Design review: a minibinder against N-acetylmuramoyl-L-alanine amidase

The target is an N-acetylmuramoyl-L-alanine amidase from Bacteroidales, possibly a single domain of it.

Target sequence: MRQENIRYIVVHCSATRCTMDYTEVMLERDHKARGFRHAGYHFYVRRSGSIIPLRPLDEVGAHARGYNACSWGVCYEGGLDATGQPTDTRTEAQQRALRLLLIRLHRLAPESIILGHRDLSPDRDGDGEVEPHEWIKVCPCFDARQAYRLISEGREVYDA

Starting binder sequence: NHENEEEYKLLRKIIEEMRKYAKDVENPEEAAKEFKEFLEEKFPDIEVLEVEAYERGGEASFYIEIQYRDSNGDYRIAEMELYLPIKR

Structure prediction before any mutation:
Amino acid sequence: MRQENIRYIVVHCSATRCTMDYTEVMLERDHKARGFRHAGYHFYVRRSGSIIPLRPLDEVGAHARGYNACSWGVCYEGGLDATGQPTDTRTEAQQRALRLLLIRLHRLAPESIILGHRDLSPDRDGDGEVEPHEWIKVCPCFDARQAYRLISEGREVYDA
Amino acid sequence: NHENEEEYKLLRKIIEEMRKYAKDVENPEEAAKEFKEFLEEKFPDIEVLEVEAYERGGEASFYIEIQYRDSNGDYRIAEMELYLPIKR
Repeated sequence: MRQENIRYIVVHCSATRCTMDYTEVMLERDHKARGFRHAGYHFYVRRSGSIIPLRPLDEVGAHARGYNACSWGVCYEGGLDATGQPTDTRTEAQQRALRLLLIRLHRLAPESIILGHRDLSPDRDGDGEVEPHEWIKVCPCFDARQAYRLISEGREVYDA
Repeated sequence: NHENEEEYKLLRKIIEEMRKYAKDVENPEEAAKEFKEFLEEKFPDIEVLEVEAYERGGEASFYIEIQYRDSNGDYRIAEMELYLPIKR
């Protein structure tokens, strides 16, 4: 998969409670049990803000139906509150790490648009049916399209 | 957890049946269509949302999304991958 073919950078969450650790080792093991050789995302961002590379950027991911061949997948640890309800659980460290990573990735693919997984839903525009209980309607549990709009527009740069 | 165990058992069974069905593929894109039909026939209680095929060197990778109804009656979506060699 070539950089010039990347049209989207898709933000996901692990759909795990913010009160637990869901390590990259656990993520890889769970994906391997589903037949994956590597986790389906390209990056994983721990609650600590650690950025963990998973699948190489030149490999097609396995994270977004219909978009895998034209996107990079970025997953952050969390997305559920202590009671299991979809919530923006991003830590301050995760918010900083995600912004830094997305700026870097957008520099590599400057025509790409940063979106949340839910922004790829077929029912977003009312053109088809999406099952009422599909996780895609809430992932990544915050409005990533809006949160990273300036990066997508090339108007935000690294300022650490 | 009990729900994760039920899903993994289903996915393992799907992988086993697919590997019995095909040992290699000639055209990954056409094989994806055949796999979708095969899975829908073999597992009438699941809905195959998508089978996407990609080429990685001498192998094809298949990204598969299914929807099924768990033992509690709740709809679940599961994703999986399968790798098969490409026959020349």

Nothing here has been assayed; all structures and effects on binding are computed predictions.

Variant 1. Relative to the starting design, Glu7→Gln with Glu59→Asp is predicted to bind far worse. The binder's Glu7, in the first helix, forms a salt bridge with target Arg34, and its Glu59, in the second strand, forms one with target Arg37. Glutamine removes a charge and aspartate shortens a reach, so either could be responsible. The variant has no reliable pose and is dropped.

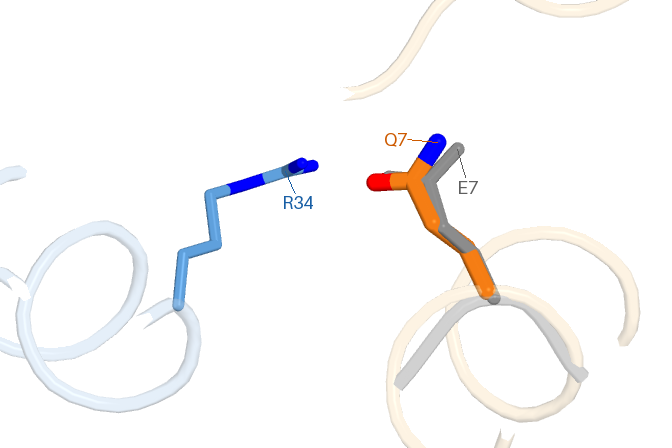
Glu7→Gln beside target Arg34, overlaid on the earlier pose, with the old side chain gray, the new one orange and target residues blue. Only one of the repeated predictions is pictured each time, with dashes for its possible hydrogen bonds; some don't hold up in repeat predictions, and the text doesn't count them.

Variant 2. With Glu65→Tyr and Gln67→His applied, predicted binding is much reduced. Both sit in the binder's second strand, where Glu65 lies against target Arg65 and pairs with its charge, while Gln67 only grazes target Glu134. Losing the salt bridge is the likelier cause, but the mutations are not separated and no dependable pose emerges.

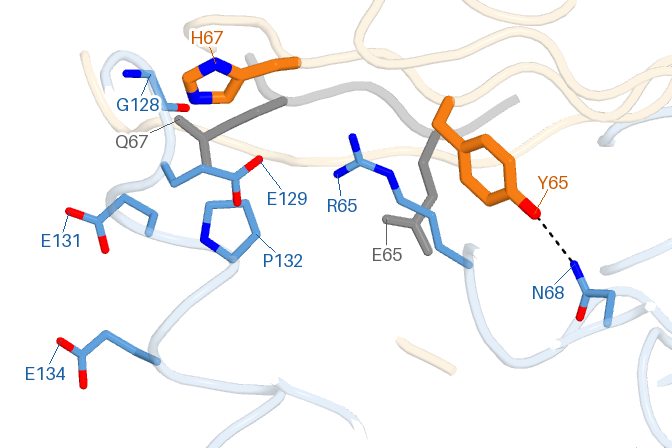
Glu65→Tyr and Gln67→His, with target residues including Arg65, Asn68 and Glu134.

Variant 3. For the Arg56→Gln and Glu81→Asp variant, the predicted strength of binding shrinks sharply. Binder Arg56, in the first strand, makes a salt bridge with target Glu59. Binder Glu81, in the third, hydrogen-bonds backbone to backbone with target Arg34, rests on Phe36 and Ala62, and pairs with Arg55. Neutralizing one side chain and shortening the other plausibly weakens both charge pairs, though the complex is too uncertain to show it.

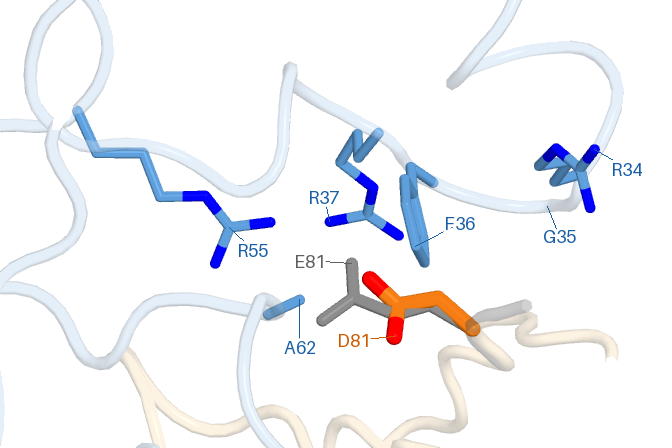
Glu81→Asp among target Arg34, Phe36, Arg55 and Ala62.

Variant 4. Summary for Glu81→Tyr: a large predicted setback. No convincing pose remains, and this time a single mutation accounts for it. Tyrosine cannot replace the glutamate's salt bridge to target Arg55, and its ring may be too bulky for the space by target Phe36 and Ala62.

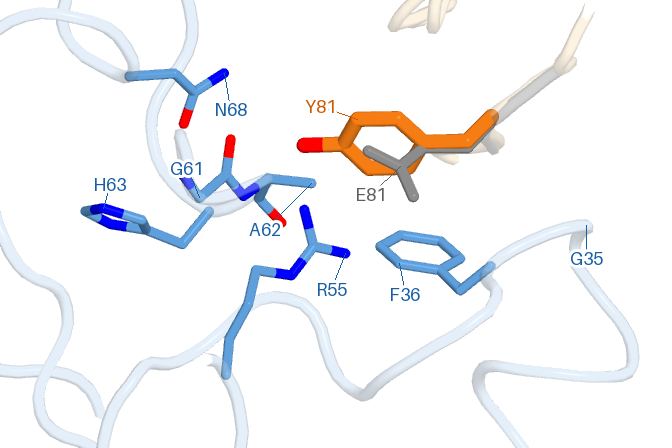
Glu81→Tyr overlaid on the earlier pose, near target Phe36, Arg55 and Ala62.

Variant 5. On the matter of Glu7→Tyr with Arg56→Val, predicted binding suffers badly. Tyr7 only brushes target Arg34, where the glutamate made a salt bridge, and Val56 has no lasting contact in place of the bridge to target Glu59. Binder Met80 also loses its packing against Arg34. The lost charge pairs probably explain the decline, in unknown shares.

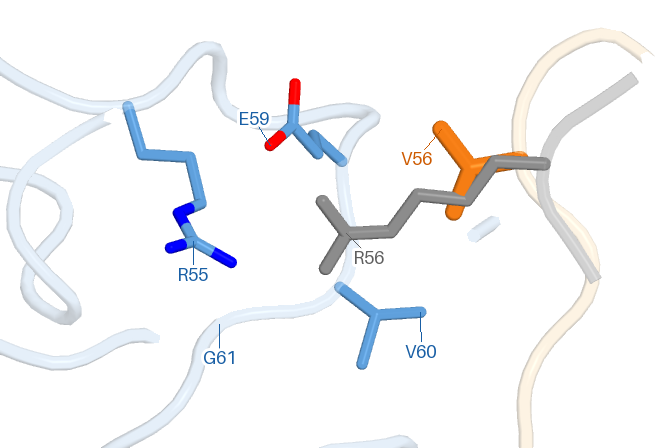
Arg56→Val near target Arg55, Glu59 and Val60.

Variant 6. Relative to the running best, still the starting design, Glu59→Tyr with Glu79→Pro is predicted to bind worse. Binder Tyr59 gives up the salt bridge to target Arg37 and finds no stable partner. In the third strand, Pro79 gains a backbone hydrogen bond to target Arg34, where Glu79 made only glancing contacts. Binder Arg56 now packs against target Glu59, but Glu81 slips off target Ala62. The missing bridge may outweigh the gains, or proline may strain the strand.

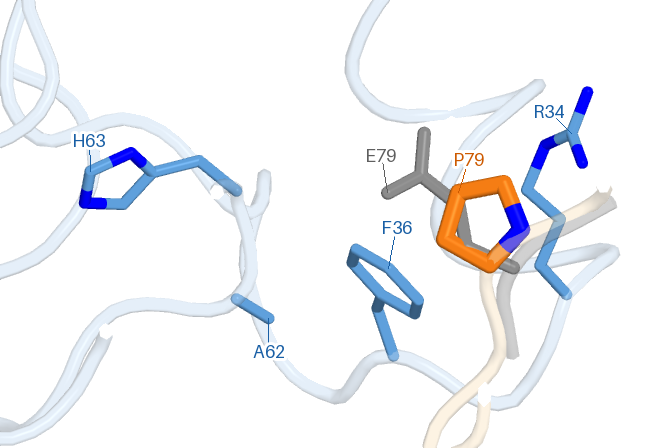
Glu79→Pro with target Arg34, Phe36, Ala62 and His63.

Variant 7. With Glu79→Ile applied, modelled binding is enhanced. The glutamate merely skims target Arg34, Phe36, Ala62 and His63, whereas isoleucine packs against Phe36. A branched hydrophobic side chain suits both a strand and an aromatic neighbor, which probably explains the gain. Elsewhere, binder Tyr8 trades packing on target Arg34 for a hydrogen bond to Asp30, and binder Tyr63 settles against target Asn68. Binder Glu52 loses its hydrogen bonds to target Gly66 and Asn68. This variant becomes the running best.

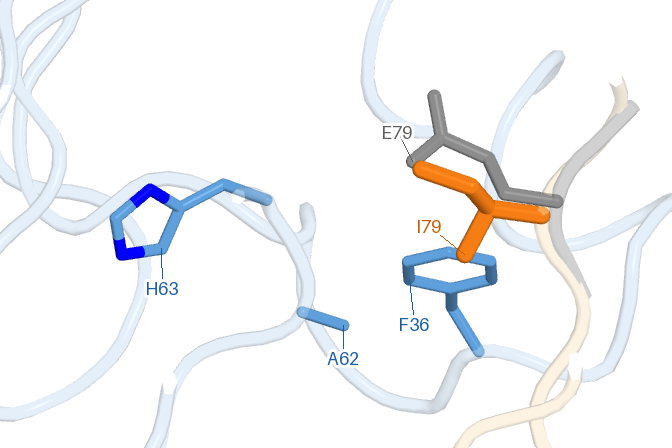
Glu79→Ile with target Phe36, Ala62 and His63.

Variant 8. For the Arg56→Trp and Glu81→Asp variant, the expected strength of binding falls steeply. Trp56 lies against target Pro56 and Glu59 but cannot form the arginine's salt bridge. Asp81 keeps the backbone bond to target Arg34, the contact with Phe36 and the bridge to Arg55, but no longer reaches Ala62. Binder Tyr83 gains a hydrogen bond to target Glu59, while the binder's Glu7, Tyr8 and Ile79 lose their respective links to target Arg34, Asp30 and Phe36. The spread of losses suggests a shifted fit, which either mutation could cause.

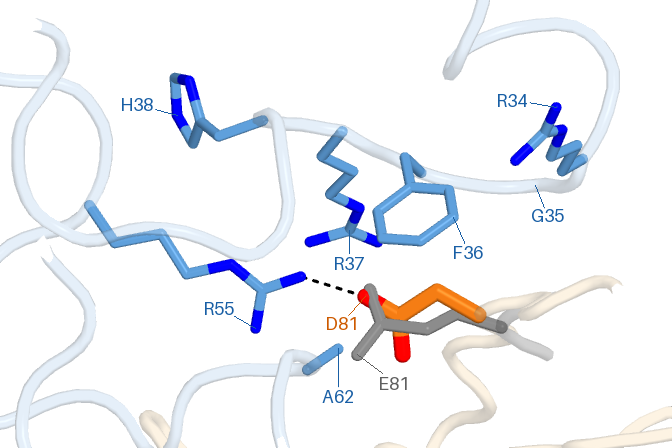
Glu81→Asp with target Arg34, Phe36, Arg37, Arg55 and Ala62.

Variant 9. Summary for Glu65→Arg with Met80→Val: a major setback in predicted binding. The binder's new Arg65 replaces an acid paired with the target's Arg65, so attraction probably becomes repulsion. Met80, in the third strand, touches target Arg34 and Phe36 only lightly in the running best. The charge reversal is the stronger suspect, but valine is not tested alone and the pose is unreliable.

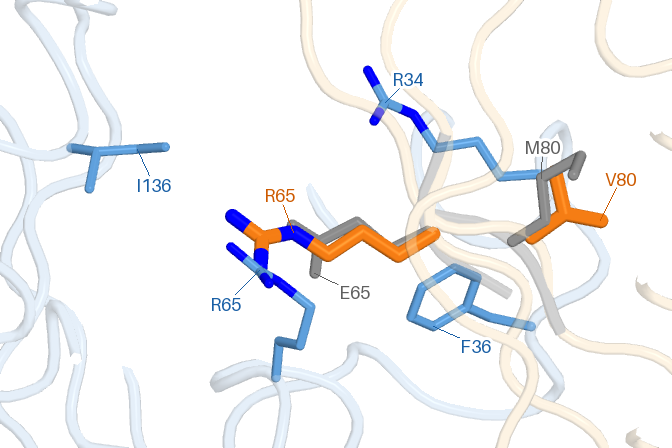
Glu65→Arg and Met80→Val overlaid on the earlier pose, with target Arg34, Phe36, Arg65 and Ile136.

Variant 10. On the matter of Glu81→Phe, modelled binding suffers severely. The binder no longer docks with any certainty. Like tyrosine, phenylalanine puts an uncharged ring where glutamate pairs with target Arg55. Having target Phe36 nearby evidently does not make this a good site for an aromatic residue.

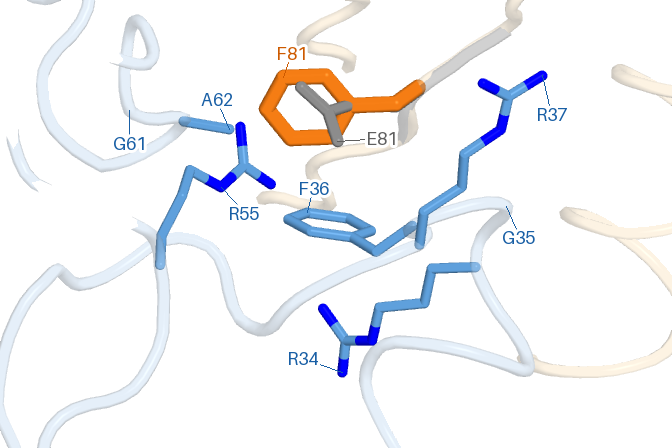
Glu81→Phe overlaid on the earlier pose, among target Arg34, Phe36, Arg55 and Ala62.

Variant 11. Relative to the running best, Tyr8→Ile with Glu40→Lys is predicted to bind better. In the binder's first helix, Tyr8 hydrogen-bonds to target Asp30 and rests on Asp30 and Ala33; Ile8 instead packs against Ala33 and Arg34. Binder Glu52 also recovers its hydrogen bonds to the target's Gly66 backbone and Asn68. A compact hydrophobic residue may fit the target helix better. Position 40, in the second helix, has no persistent target contact as either residue, though an indirect effect is possible. Both mutations join Ile79 in the running best.

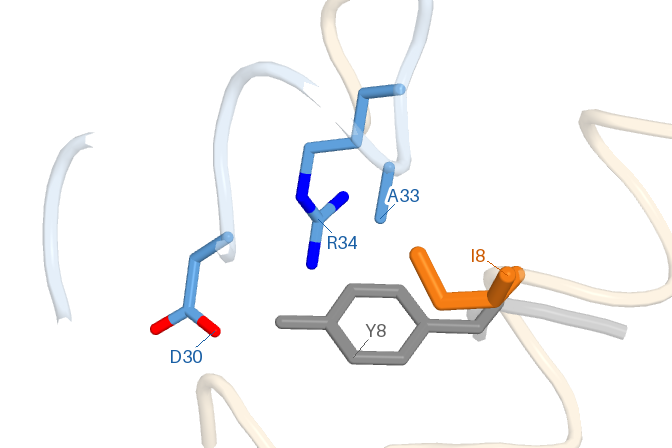
Tyr8→Ile with target Asp30, Ala33 and Arg34.

Variant 12. With Ile79→Asp applied, expected binding is reduced. Packing against target Phe36 gives way to faint contacts with Arg34, Phe36 and Ala62, and binder Tyr63 comes off target Asn68. Aspartate behaves much like the original glutamate, supporting the inference that this position benefits from a hydrophobic side chain. Ile79 stays.

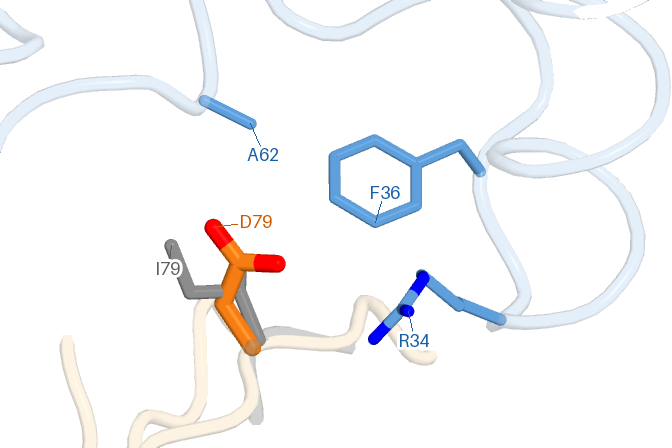
Ile79→Asp with target Arg34, Phe36 and Ala62.

Variant 13. For the His2→Met and Glu52→Leu variant, the computed strength of binding drops greatly. His2, in the binder's N-terminal loop, has no regular target contact. Glu52, in the first strand, hydrogen-bonds to the target's Gly66 backbone and Asn68, which a leucine side chain cannot do. No trustworthy pose results. Leucine is the likelier cause, but variant 7 lost those bonds and still gained in predicted binding, so their absence is not a full explanation.

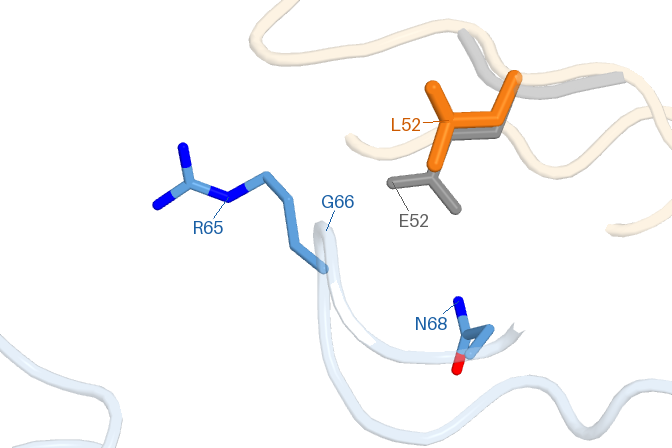
Glu52→Leu overlaid on the earlier pose, with target Arg65, Gly66 and Asn68.

Variant 14. Summary for Glu81→Phe, now alongside Ile8 and Lys40: a large predicted setback. Again no credible pose is found. The changes in the binder's helices apparently cannot compensate for losing the glutamate's fit against target Phe36 and Ala62 and its pairing with Arg55.

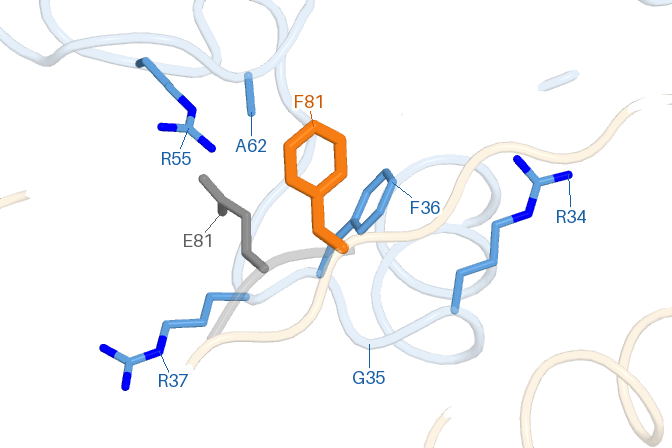
Glu81→Phe with target Arg34, Phe36, Arg37, Arg55 and Ala62.

Variant 15. On the matter of Leu11→Ala, predicted binding improves. Both residues pack against target Arg34 from the binder's first helix. With alanine, binder Glu7 and Ile15 also pack on that arginine, and Ile79 gains a backbone hydrogen bond to it. Binder Ile8 loses its contact with Arg34, and Ile77 its contact with target His133. The smaller side chain probably lets the arginine nestle closer to the surrounding binder residues. The mutation is kept.

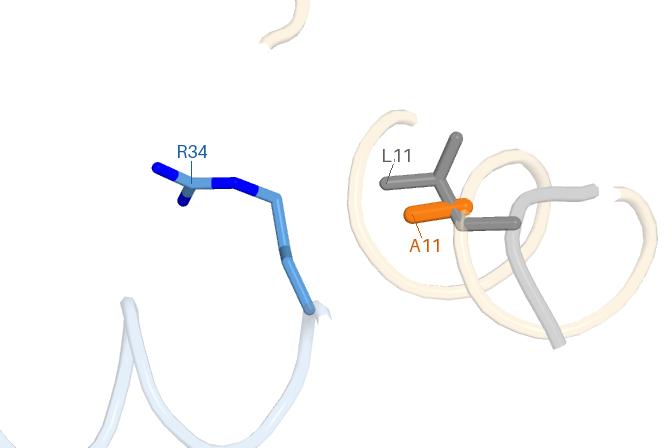
Leu11→Ala beside target Arg34.

Variant 15 is the best design overall, carrying Tyr8→Ile, Leu11→Ala, Glu40→Lys and Glu79→Ile. It is predicted to bind far better than the starting design, with a confidently modelled interface.

Final binder sequence: NHENEEEIKLARKIIEEMRKYAKDVENPEEAAKEFKEFLKEKFPDIEVLEVEAYERGGEASFYIEIQYRDSNGDYRIAIMELYLPIKR

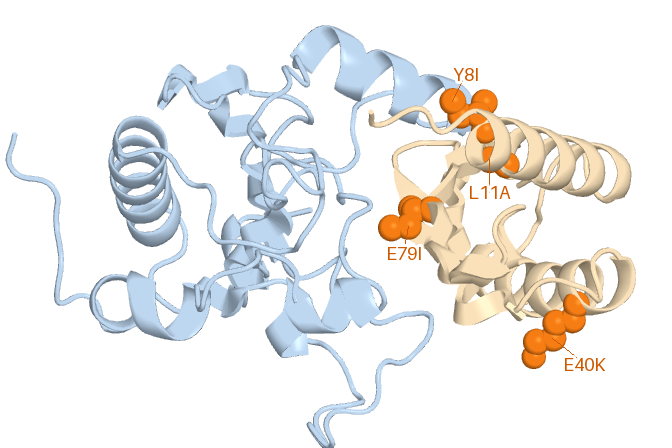
The final complex, with the target pale blue, the binder pale orange and side chains that differ from the start as orange spheres.

The predictions favor a binder that meets this target's arginines with acids: Glu7 for Arg34, Glu59 for Arg37, Glu65 for Arg65 and Glu81 for Arg55. Glu81 has the firmest support, since aromatic replacements alone are enough to unsettle the modelled complex. The other acids were changed only in paired mutations. So was binder Arg56, which appears to need its positive charge and, in the final design, bridges to target Asp58 while lying against target Glu59.

Around target Arg34 and Phe36, the predictions favor compact nonpolar side chains: isoleucine at binder position 79 against Phe36, alanine at 11 to leave room for Arg34, and probably isoleucine at 8 against Ala33. The backbones of binder residues 79 and 81 also hydrogen-bond to Arg34. Binder Tyr54 and Tyr63 cover the target loop from Val60 to Ala69, and Tyr83 rests on Arg37, though none of these tyrosines was varied.

The changes to avoid, on these predictions, are a ring at position 81 and an acid at 79. With less certainty, avoid leucine at 52 and any mutation that neutralizes, shortens or reverses a side chain in a salt bridge.